Interviewer: What is the starting design, and how does it sit on its target?

Designer: It is a nanobody against a cytosolic fatty-acid binding protein from the tapeworm family Hymenolepididae. Every structure and outcome here is computed rather than measured.

Interviewer: These are the sequences, each numbered sequentially along its chain.

Target: MEPFIGCWKYQTHENFDKFLNCVGVPYLISKIAVRMPASLSFARTENPDEYRTELSTITKTTGGIFKVGEGFQESTMRGGFMDSKIWLEDGVMKQEQNTDKGLIRTTRKIEGDTMFVTYNVGNIDSSQTYVKTS

Starting nanobody: QVQLVESGGGLVQAGGSLRLSCAASGFTLSELRNAWYRQAPGKEREWVAAIYPIGDITRYADSVKGRFTISRDNAKNTVYLQMNSLKPEDTAVYYCNVIDIRRPSRPKRYWGQGTQVTVSA

Co-folded model of the target and the binder:
């Protein structure tokens, strides 16, 4: 988890507007969202092996508290919660999120101060980059 | 068709300054992740500094923080490395690097040919 700890600012995307639309974001909102700033963070809590993740946009912050490999409740932009699980495979962070629009599979890989993120739901693939700011 | 050309290297005494340039053709640097790397004799290539497209966020290796400044001139499609307070351990071939992060799932990496920097005691 150490390489992921900190704050990360969104930089670029591929197909993320279509991914957002597929998971329930209205079309026009998804087109606007990919042009807005966003931050992703991972932090340790006071408890051993426990982490906090937050995704912050100009309008809302979502996330949850988790232990690696254990299911947890993650808040959504719509105000509810979803079942989520985060784990590591060979230094790659993997996440699965169960939504009413299907299972979202995410990978996060770090190269220096750049995080490369991939997303899948159904037949839709997308990606983003983030830069470490703290 | 994509080219990165470094210039500005040379011999300088410790405590001196140099400004490296990397001129690009074939793509627009302001949309990409731009970086400088260096390789000293007998050592692995190491990252020095980077500048990112959104917010012009800059990052530095600990060994150069406060001494080196990366910047970009979008009108000239050129990235710079201002190197101040140079030390003999900064002696290396310096490489310009670009990662095309517009397609994050399949990023392409480009390298310049390098420019020699030699810092004498």
């Amino acid at each position: 988890m150490e390489p992921f700890i900190g704050c990360w600012k969104y930089q670029t995307h591929e197909n993320f507007d279509k991914f957002l639309n597929c998971v329930g974001v209205p079309y026009l909102i998804s087109k606007i969202a990919v042009r807005m700033p966003a931050s992703l963070s991972f932090a340790r809590t006071e408890n051993p092996d426990e982490y906090r993740t937050e995704l912050s946009t100009i309008t809302k912050t979502t996330g949850g508290i988790f232990k690696v490999g254990e299911g947890f409740q993650e808040s959504t932009m719509r105000g509810g919660f979803m079942d989520s699980k985060i784990w590591l495979e060979d230094g790659v962070m993997k996440q699965e999120q169960n939504t009413d629009k299907g299972l979202i599979r995410t990978t996060r890989k770090i190269e220096g101060d750049t995080m490369f993120v991939t997303y899948n739901v159904g037949n839709i693939d997308s990606s983003q980059t983030y830069v470490k700011t703290s | 068709q994509v080219q990165l050309v470094e210039s500005g290297g040379g011999l300088v005494q410790a405590g001196g300054s140099l400004r490296l340039s990397c001129a690009a053709s074939g793509f627009t640097l302001s949309e990409l992740r731009n970086a400088w790397y260096r390789q000293a004799p007998g050592k692995e290539r190491e990252w020095v500094a980077a500048i990112y497209p959104i917010g012009d966020i800059t990052r530095y290796a600990d060994s150069v923080k406060g001494r080196f400044t990366i910047s970009r001139d979008n009108a000239k499609n050129t990235v710079y490395l201002q190197m101040n307070s140079l030390k003999p351990e900064d002696t290396a071939v310096y490489y310009c690097n670009v990662i095309d992060i517009r397609r994050p799932s399949r990023p392409k990496r480009y390298w310049g040919q390098g420019t020699q920097v030699t810092v004498s005691a």

Which parts meet?

Designer: The binder's CDR2 and CDR3 loops lie across the target's strands. In CDR2, Y52, I54, I57 and R59 cover a patch that includes target Q11, D113, T114 and V131. In CDR3, I101, R103, P104, S105 and P107 reach target T12 to E14, F116 and S127 to T129, while R109 forms a salt bridge with target E111. Each candidate is compared with its parent, the best design so far.

Interviewer: What does Y52W do in CDR2?

Designer: Predicted affinity decreases sharply. The parent's tyrosine rests against target Q11, T114 and V131 and hydrogen-bonds to T114. With tryptophan, the binder has no reliable placement. The larger ring, which lacks the hydroxyl, may not fit this spot.

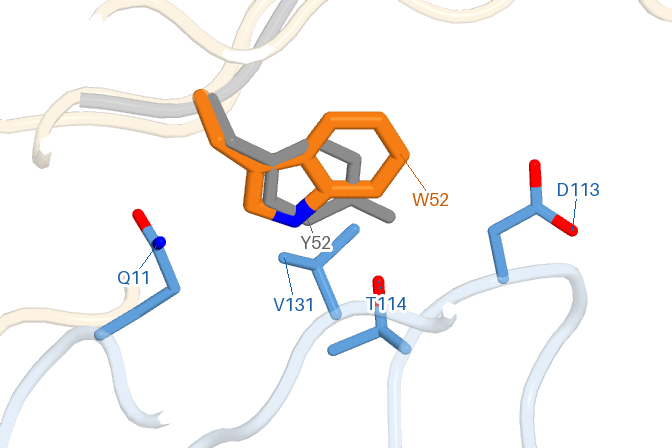
Y52W near target Q11, D113, T114 and V131, with the old side chain gray, the new one orange and target residues blue. In every panel, a dashed line is a polar contact in that particular model; only those that persist from model to model count as bonds in the text.

Interviewer: And I54P, in the same loop?

Designer: That candidate is a far poorer predicted binder. The isoleucine touches target Q11 and hydrogen-bonds to it through its backbone, whereas the proline variant cannot be placed with confidence. Proline has no amide hydrogen and restricts the backbone, and either feature could disrupt that bond.

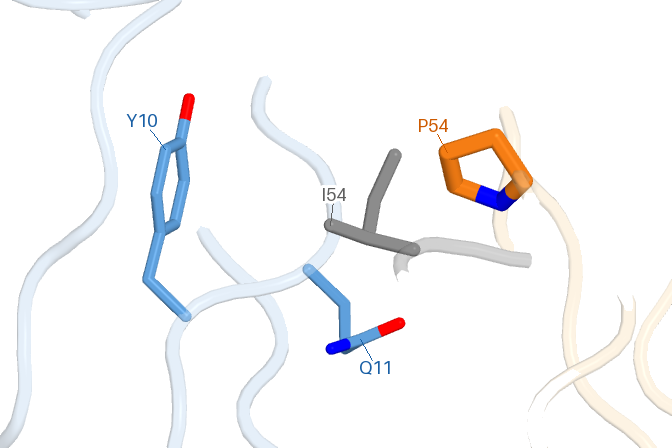
I54P beside target Y10 and Q11.

Interviewer: How does Y52E fare?

Designer: The modelled interaction gets much weaker, and no dependable pose emerges. Glutamate can accept hydrogen bonds, but it cannot supply the flat ring that lies against target Q11 and V131. Its charge may also be unwelcome near target D113.

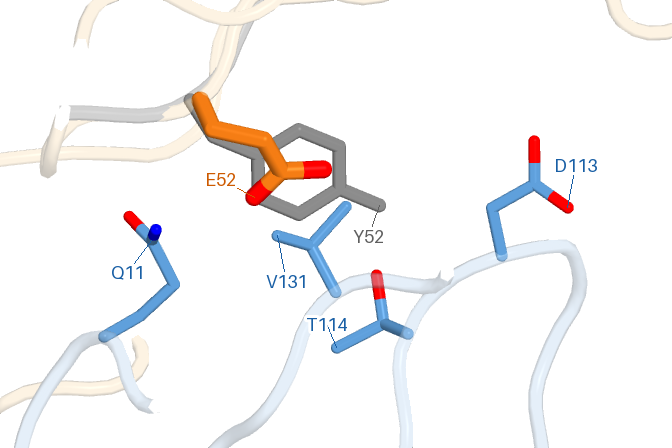
Y52E laid onto the parent's pose, with target Q11, D113, T114 and V131.

Interviewer: What about I54L?

Designer: It is predicted to be roughly neutral, so the parent stays. Leucine keeps both the backbone hydrogen bond and the contact with target Q11, and also reaches Y10. Binder P104 picks up target T12 as well. The position tolerates another aliphatic shape, but extra contacts bring no clear gain.

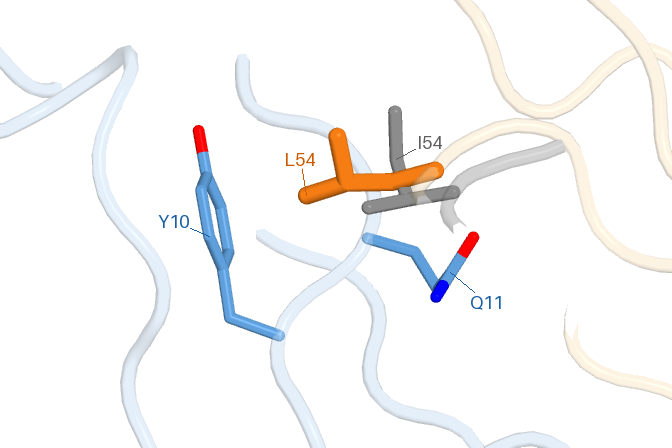
I54L alongside target Y10 and Q11.

Interviewer: In CDR3, what happens with P104S?

Designer: Predicted binding is greatly reduced. The proline nestles against target H13, S127, Q128 and T129, and with serine the arrangement of the complex becomes uncertain. Serine is smaller and more flexible, so it probably sacrifices both the ring's fit and its hold on the loop's shape.

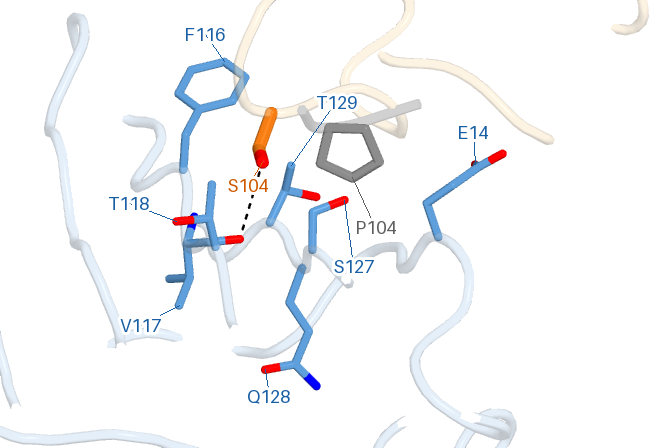
P104S with target E14, F116 to T118 and S127 to T129.

Interviewer: What comes of I99L, also in CDR3?

Designer: Predicted affinity increases, and this candidate becomes the parent. Isoleucine and leucine both only graze target F116, but binder P104 now touches target T12. Moving the side chain's branch might let the loop settle differently. However, that same T12 contact appears with the neutral I54L, so the contacts alone don't explain the gain.

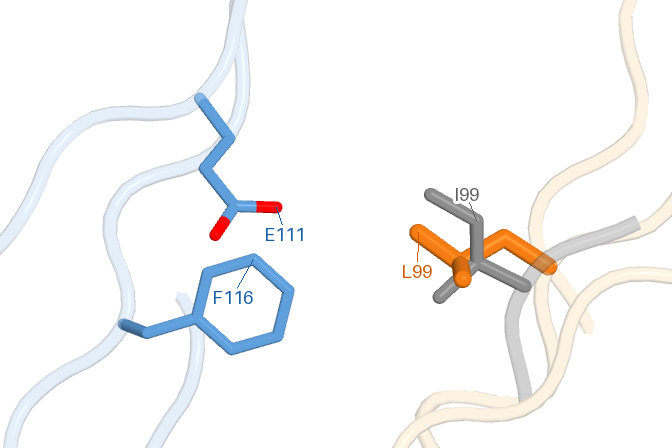
I99L near target E111 and F116.

Interviewer: With L99 in place, what does Y52D do?

Designer: It is predicted to be strongly deleterious. The tyrosine still lies against target Q11 and V131 and bonds to T114, while aspartate leaves no trustworthy pose. With a larger aromatic and both acids faring badly, the site seems to need tyrosine's particular combination of ring, reach and hydroxyl.

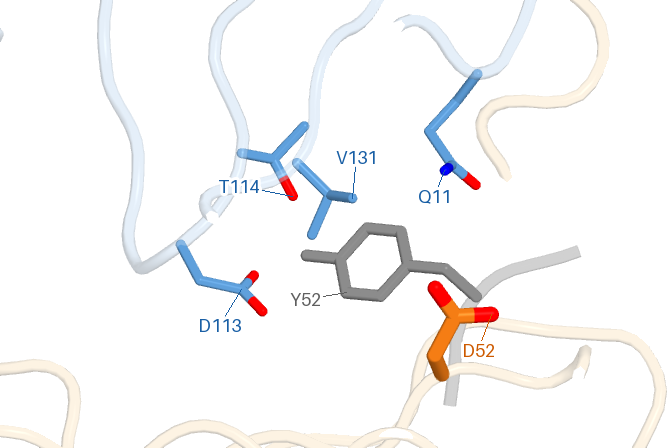
Y52D among target Q11, D113, T114 and V131.

Interviewer: How about P104N?

Designer: This is a much poorer predicted binder. In the current parent, the proline spans target T12 to E14 and S127 to T129. With asparagine, no convincing binding position is found. Its polar amide apparently cannot stand in for a compact, rigid ring, even among these polar neighbours.

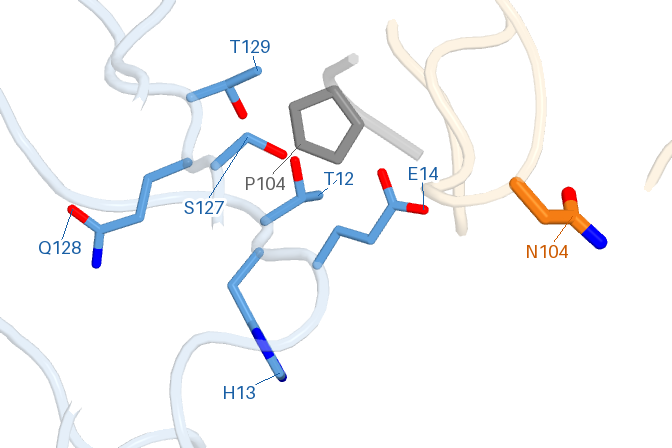
P104N superimposed on the parent's pose, with target T12 to E14 and S127 to T129.

Interviewer: And the adjacent position, with S105Y?

Designer: The modelled interaction weakens greatly. The serine hydrogen-bonds to target E14, and the tyrosine variant has no well-defined pose. Tyrosine also carries a hydroxyl, but at the far end of a bulky ring, probably too far out to make the same bond.

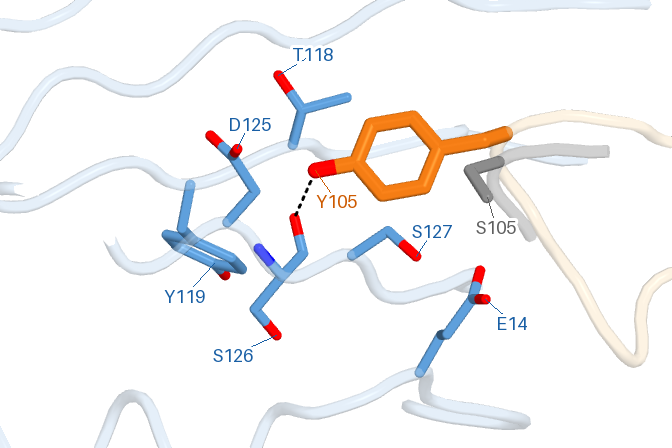
S105Y near target E14, T118, Y119 and D125 to S127.

Interviewer: What is the effect of R33Y in CDR1?

Designer: Predicted affinity falls steeply. The arginine only brushes target T114, yet with tyrosine the complex can no longer be modelled reliably. Losing so faint a contact hardly explains that. The rigid ring might instead crowd the interface or the neighbouring binder loops.

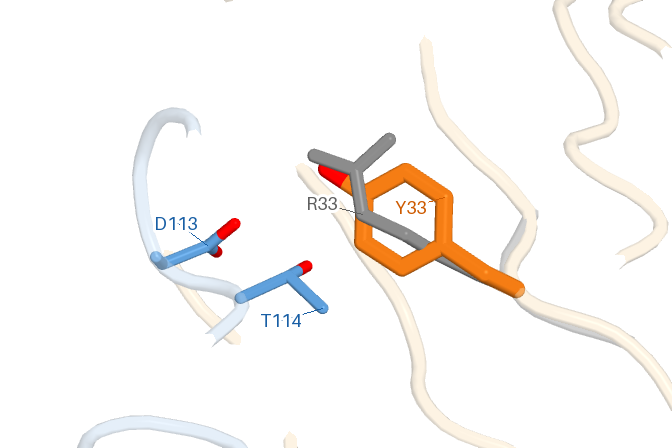
R33Y overlaid on the parent's pose, beside target D113 and T114.

Interviewer: What does P104L give?

Designer: Predicted binding is heavily reduced. The proline's fit between target T12 to E14 and S127 to T129 gives way to an uncertain pose. Leucine is nonpolar, yet it fares badly just as serine and asparagine do, which suggests that proline's shape and backbone constraint matter more than hydrophobicity.

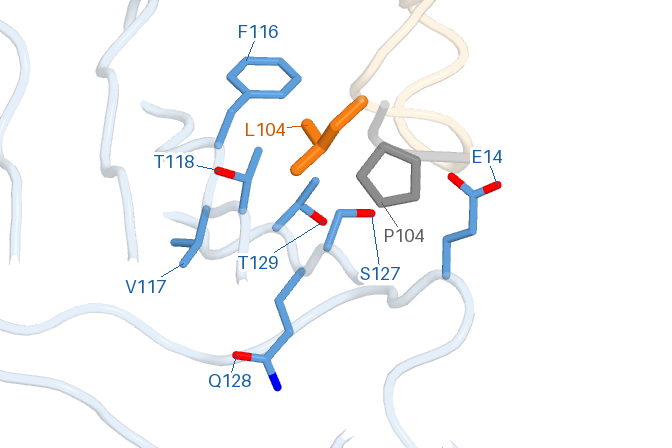
P104L shown with target E14, F116 to T118 and S127 to T129.

Interviewer: Back in CDR2, how does I54V turn out?

Designer: It is a better predicted binder, and it joins I99L in the parent. Valine keeps the backbone hydrogen bond to target Q11 and still lies against that residue. The contacts are the same, so the cause is unclear. Perhaps a smaller branched side chain fits more easily while leaving intact the backbone that proline would disturb.

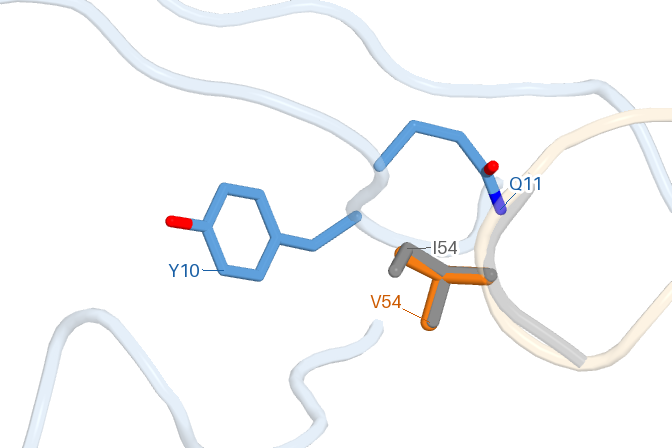
I54V next to target Y10 and Q11.

Interviewer: And the same substitution in CDR3, I101V?

Designer: Predicted affinity drops a long way. The isoleucine touches target T12, F116 and T129 and makes a backbone hydrogen bond to T12. Valine retains the bond and the F116 and T129 contacts, but no longer fits against T12, so isoleucine's extra carbon seems to fill useful space. Binder R109 regains its starting salt bridge with target E111, which is not enough to compensate.

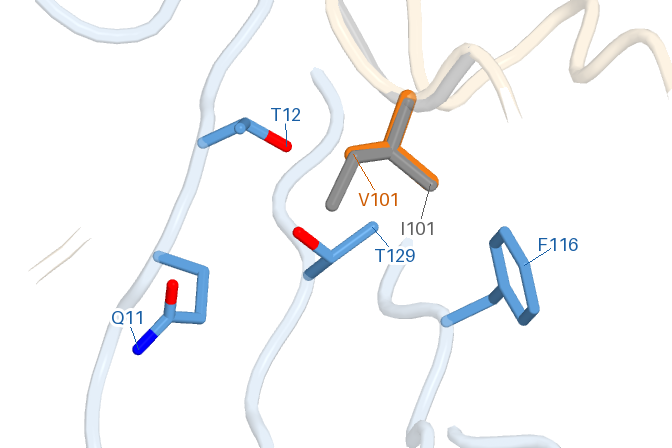
I101V with target Q11, T12, F116 and T129.

Interviewer: What happens with I57P in CDR2?

Designer: The mutation is predicted to be highly deleterious. Isoleucine stretches across target K9, V131 and T133, whereas proline only skims Q11 and V131. Binder Y52 also loses its contact with target Q11, although the salt bridge from binder R109 to target E111 returns. Proline likely lacks the reach and may distort the loop.

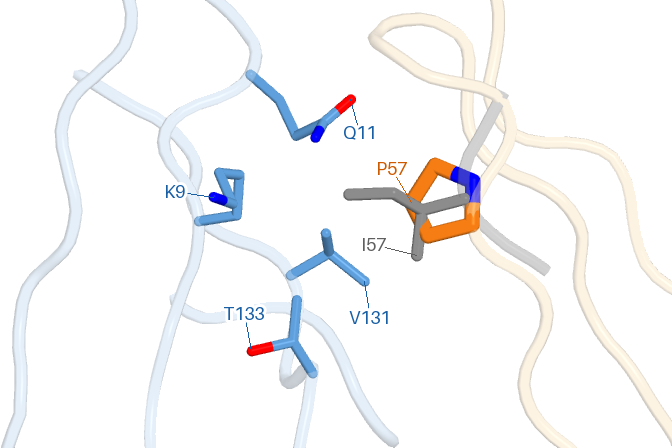
I57P near target K9, Q11, V131 and T133.

Interviewer: How does P104L behave now that the parent carries V54?

Designer: Once again, the modelled interaction gets far weaker. The proline contacts the same two target stretches, T12 to E14 and S127 to T129, and leucine again yields no credible pose. The change in CDR2 does not appear to ease the need for proline in CDR3.

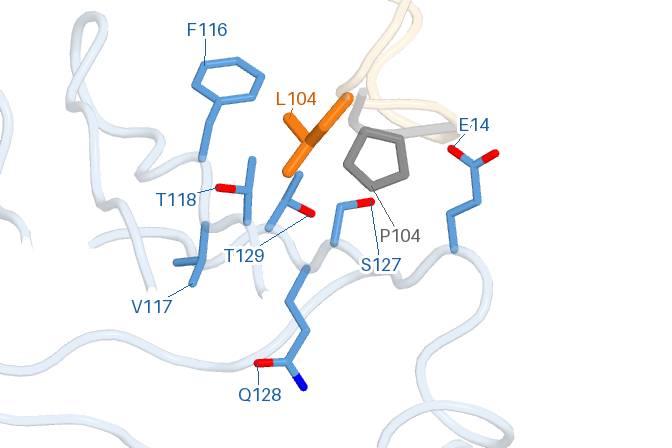
P104L beside target E14, F116 to T118 and S127 to T129.

Interviewer: What about R33V in CDR1?

Designer: Predicted binding is improved, and the mutation is carried forward with I99L and I54V. Arginine makes only glancing contact with target T114, and valine has no consistent target contact, so the gain is not from a new interaction. Given the result with tyrosine, a small side chain may simply leave more room for the neighbouring loops.

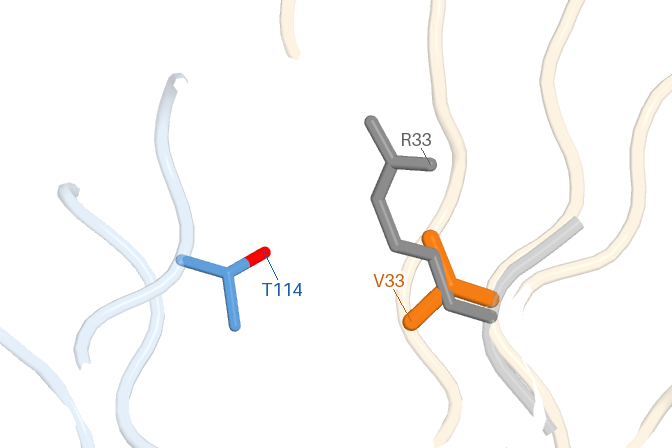
R33V near target T114.

Interviewer: What does P53Q do in CDR2?

Designer: It makes a far poorer predicted binder. Proline has only a faint contact with target Q11, while glutamine hydrogen-bonds to it. Binder V54 also gains contact with target K9, and binder S105 a backbone bond to target E14. But binder Y52 loses its Q11 contact and its bond to T114, and V54 loses its backbone bond to Q11. The proline probably holds its neighbours in position, which counts for more than the new bonds.

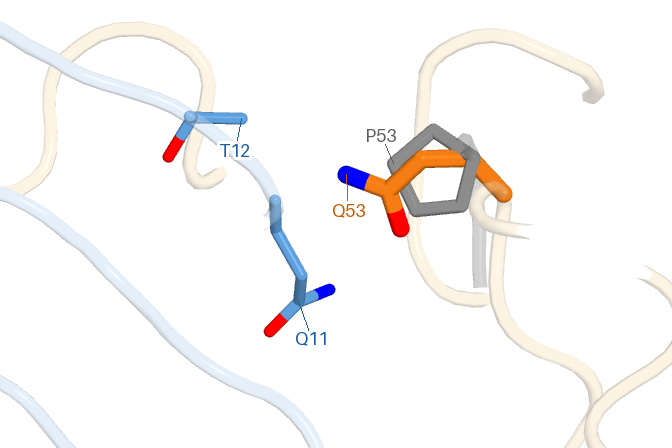
P53Q with target Q11 and T12.

Interviewer: And I101V on the parent that carries V33?

Designer: Predicted affinity decreases, though less severely than before, and the parent stays. Valine keeps the backbone bond to target T12 and touches T12 and T129, but loses F116. Binder P104 also loses target T12. In both backgrounds, valine seems too short to cover everything isoleucine does.

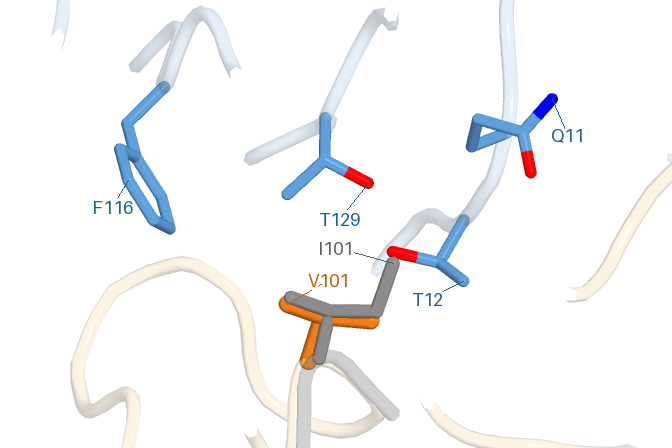
I101V among target Q11, T12, F116 and T129.

Interviewer: Which design comes out best overall?

Designer: The one combining R33V, I54V and I99L. It is a far better predicted binder than the start, and its interface is modelled with confidence.

Its sequence is: QVQLVESGGGLVQAGGSLRLSCAASGFTLSELVNAWYRQAPGKEREWVAAIYPVGDITRYADSVKGRFTISRDNAKNTVYLQMNSLKPEDTAVYYCNVLDIRRPSRPKRYWGQGTQVTVSA

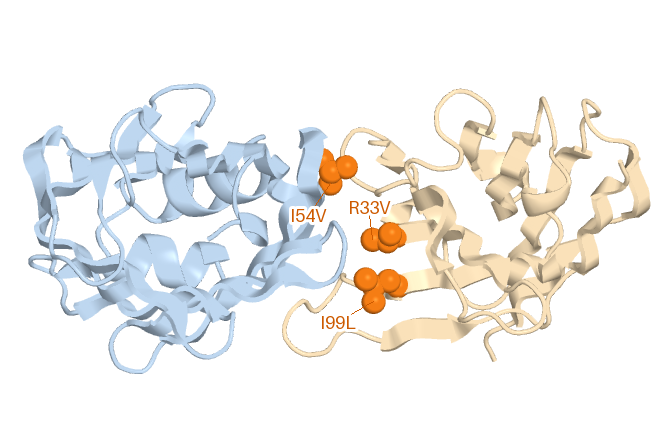
The whole final complex, with the target pale blue, the binder pale orange and the side chains that differ from the start as orange spheres.

Interviewer: So what does this target want from a binder?

Designer: In CDR2, the predictions favor tyrosine at 52, bonded to target T114, with proline at 53 apparently supporting it. They favor a small aliphatic residue at 54 that preserves the backbone bond to target Q11, and isoleucine at 57 across target K9, V131 and T133.

In CDR3, they favor isoleucine at 101 against target T12, F116 and T129, proline at 104 between the target's strands, and a small hydrogen-bonding serine at 105 for target E14. Binder R59 and R103 form salt bridges with target D113 and E14 respectively, and binder P107 rests on target F116, though no candidate tests those positions.

The predicted gains come from modest aliphatic side chains that add no direct contacts of their own: valine at 33 and 54, and leucine at 99. The predictions argue against bulky aromatics at 33 or 105, tryptophan or acids at 52, proline at 54 or 57, shortening I101, and replacing the prolines at 53 or 104.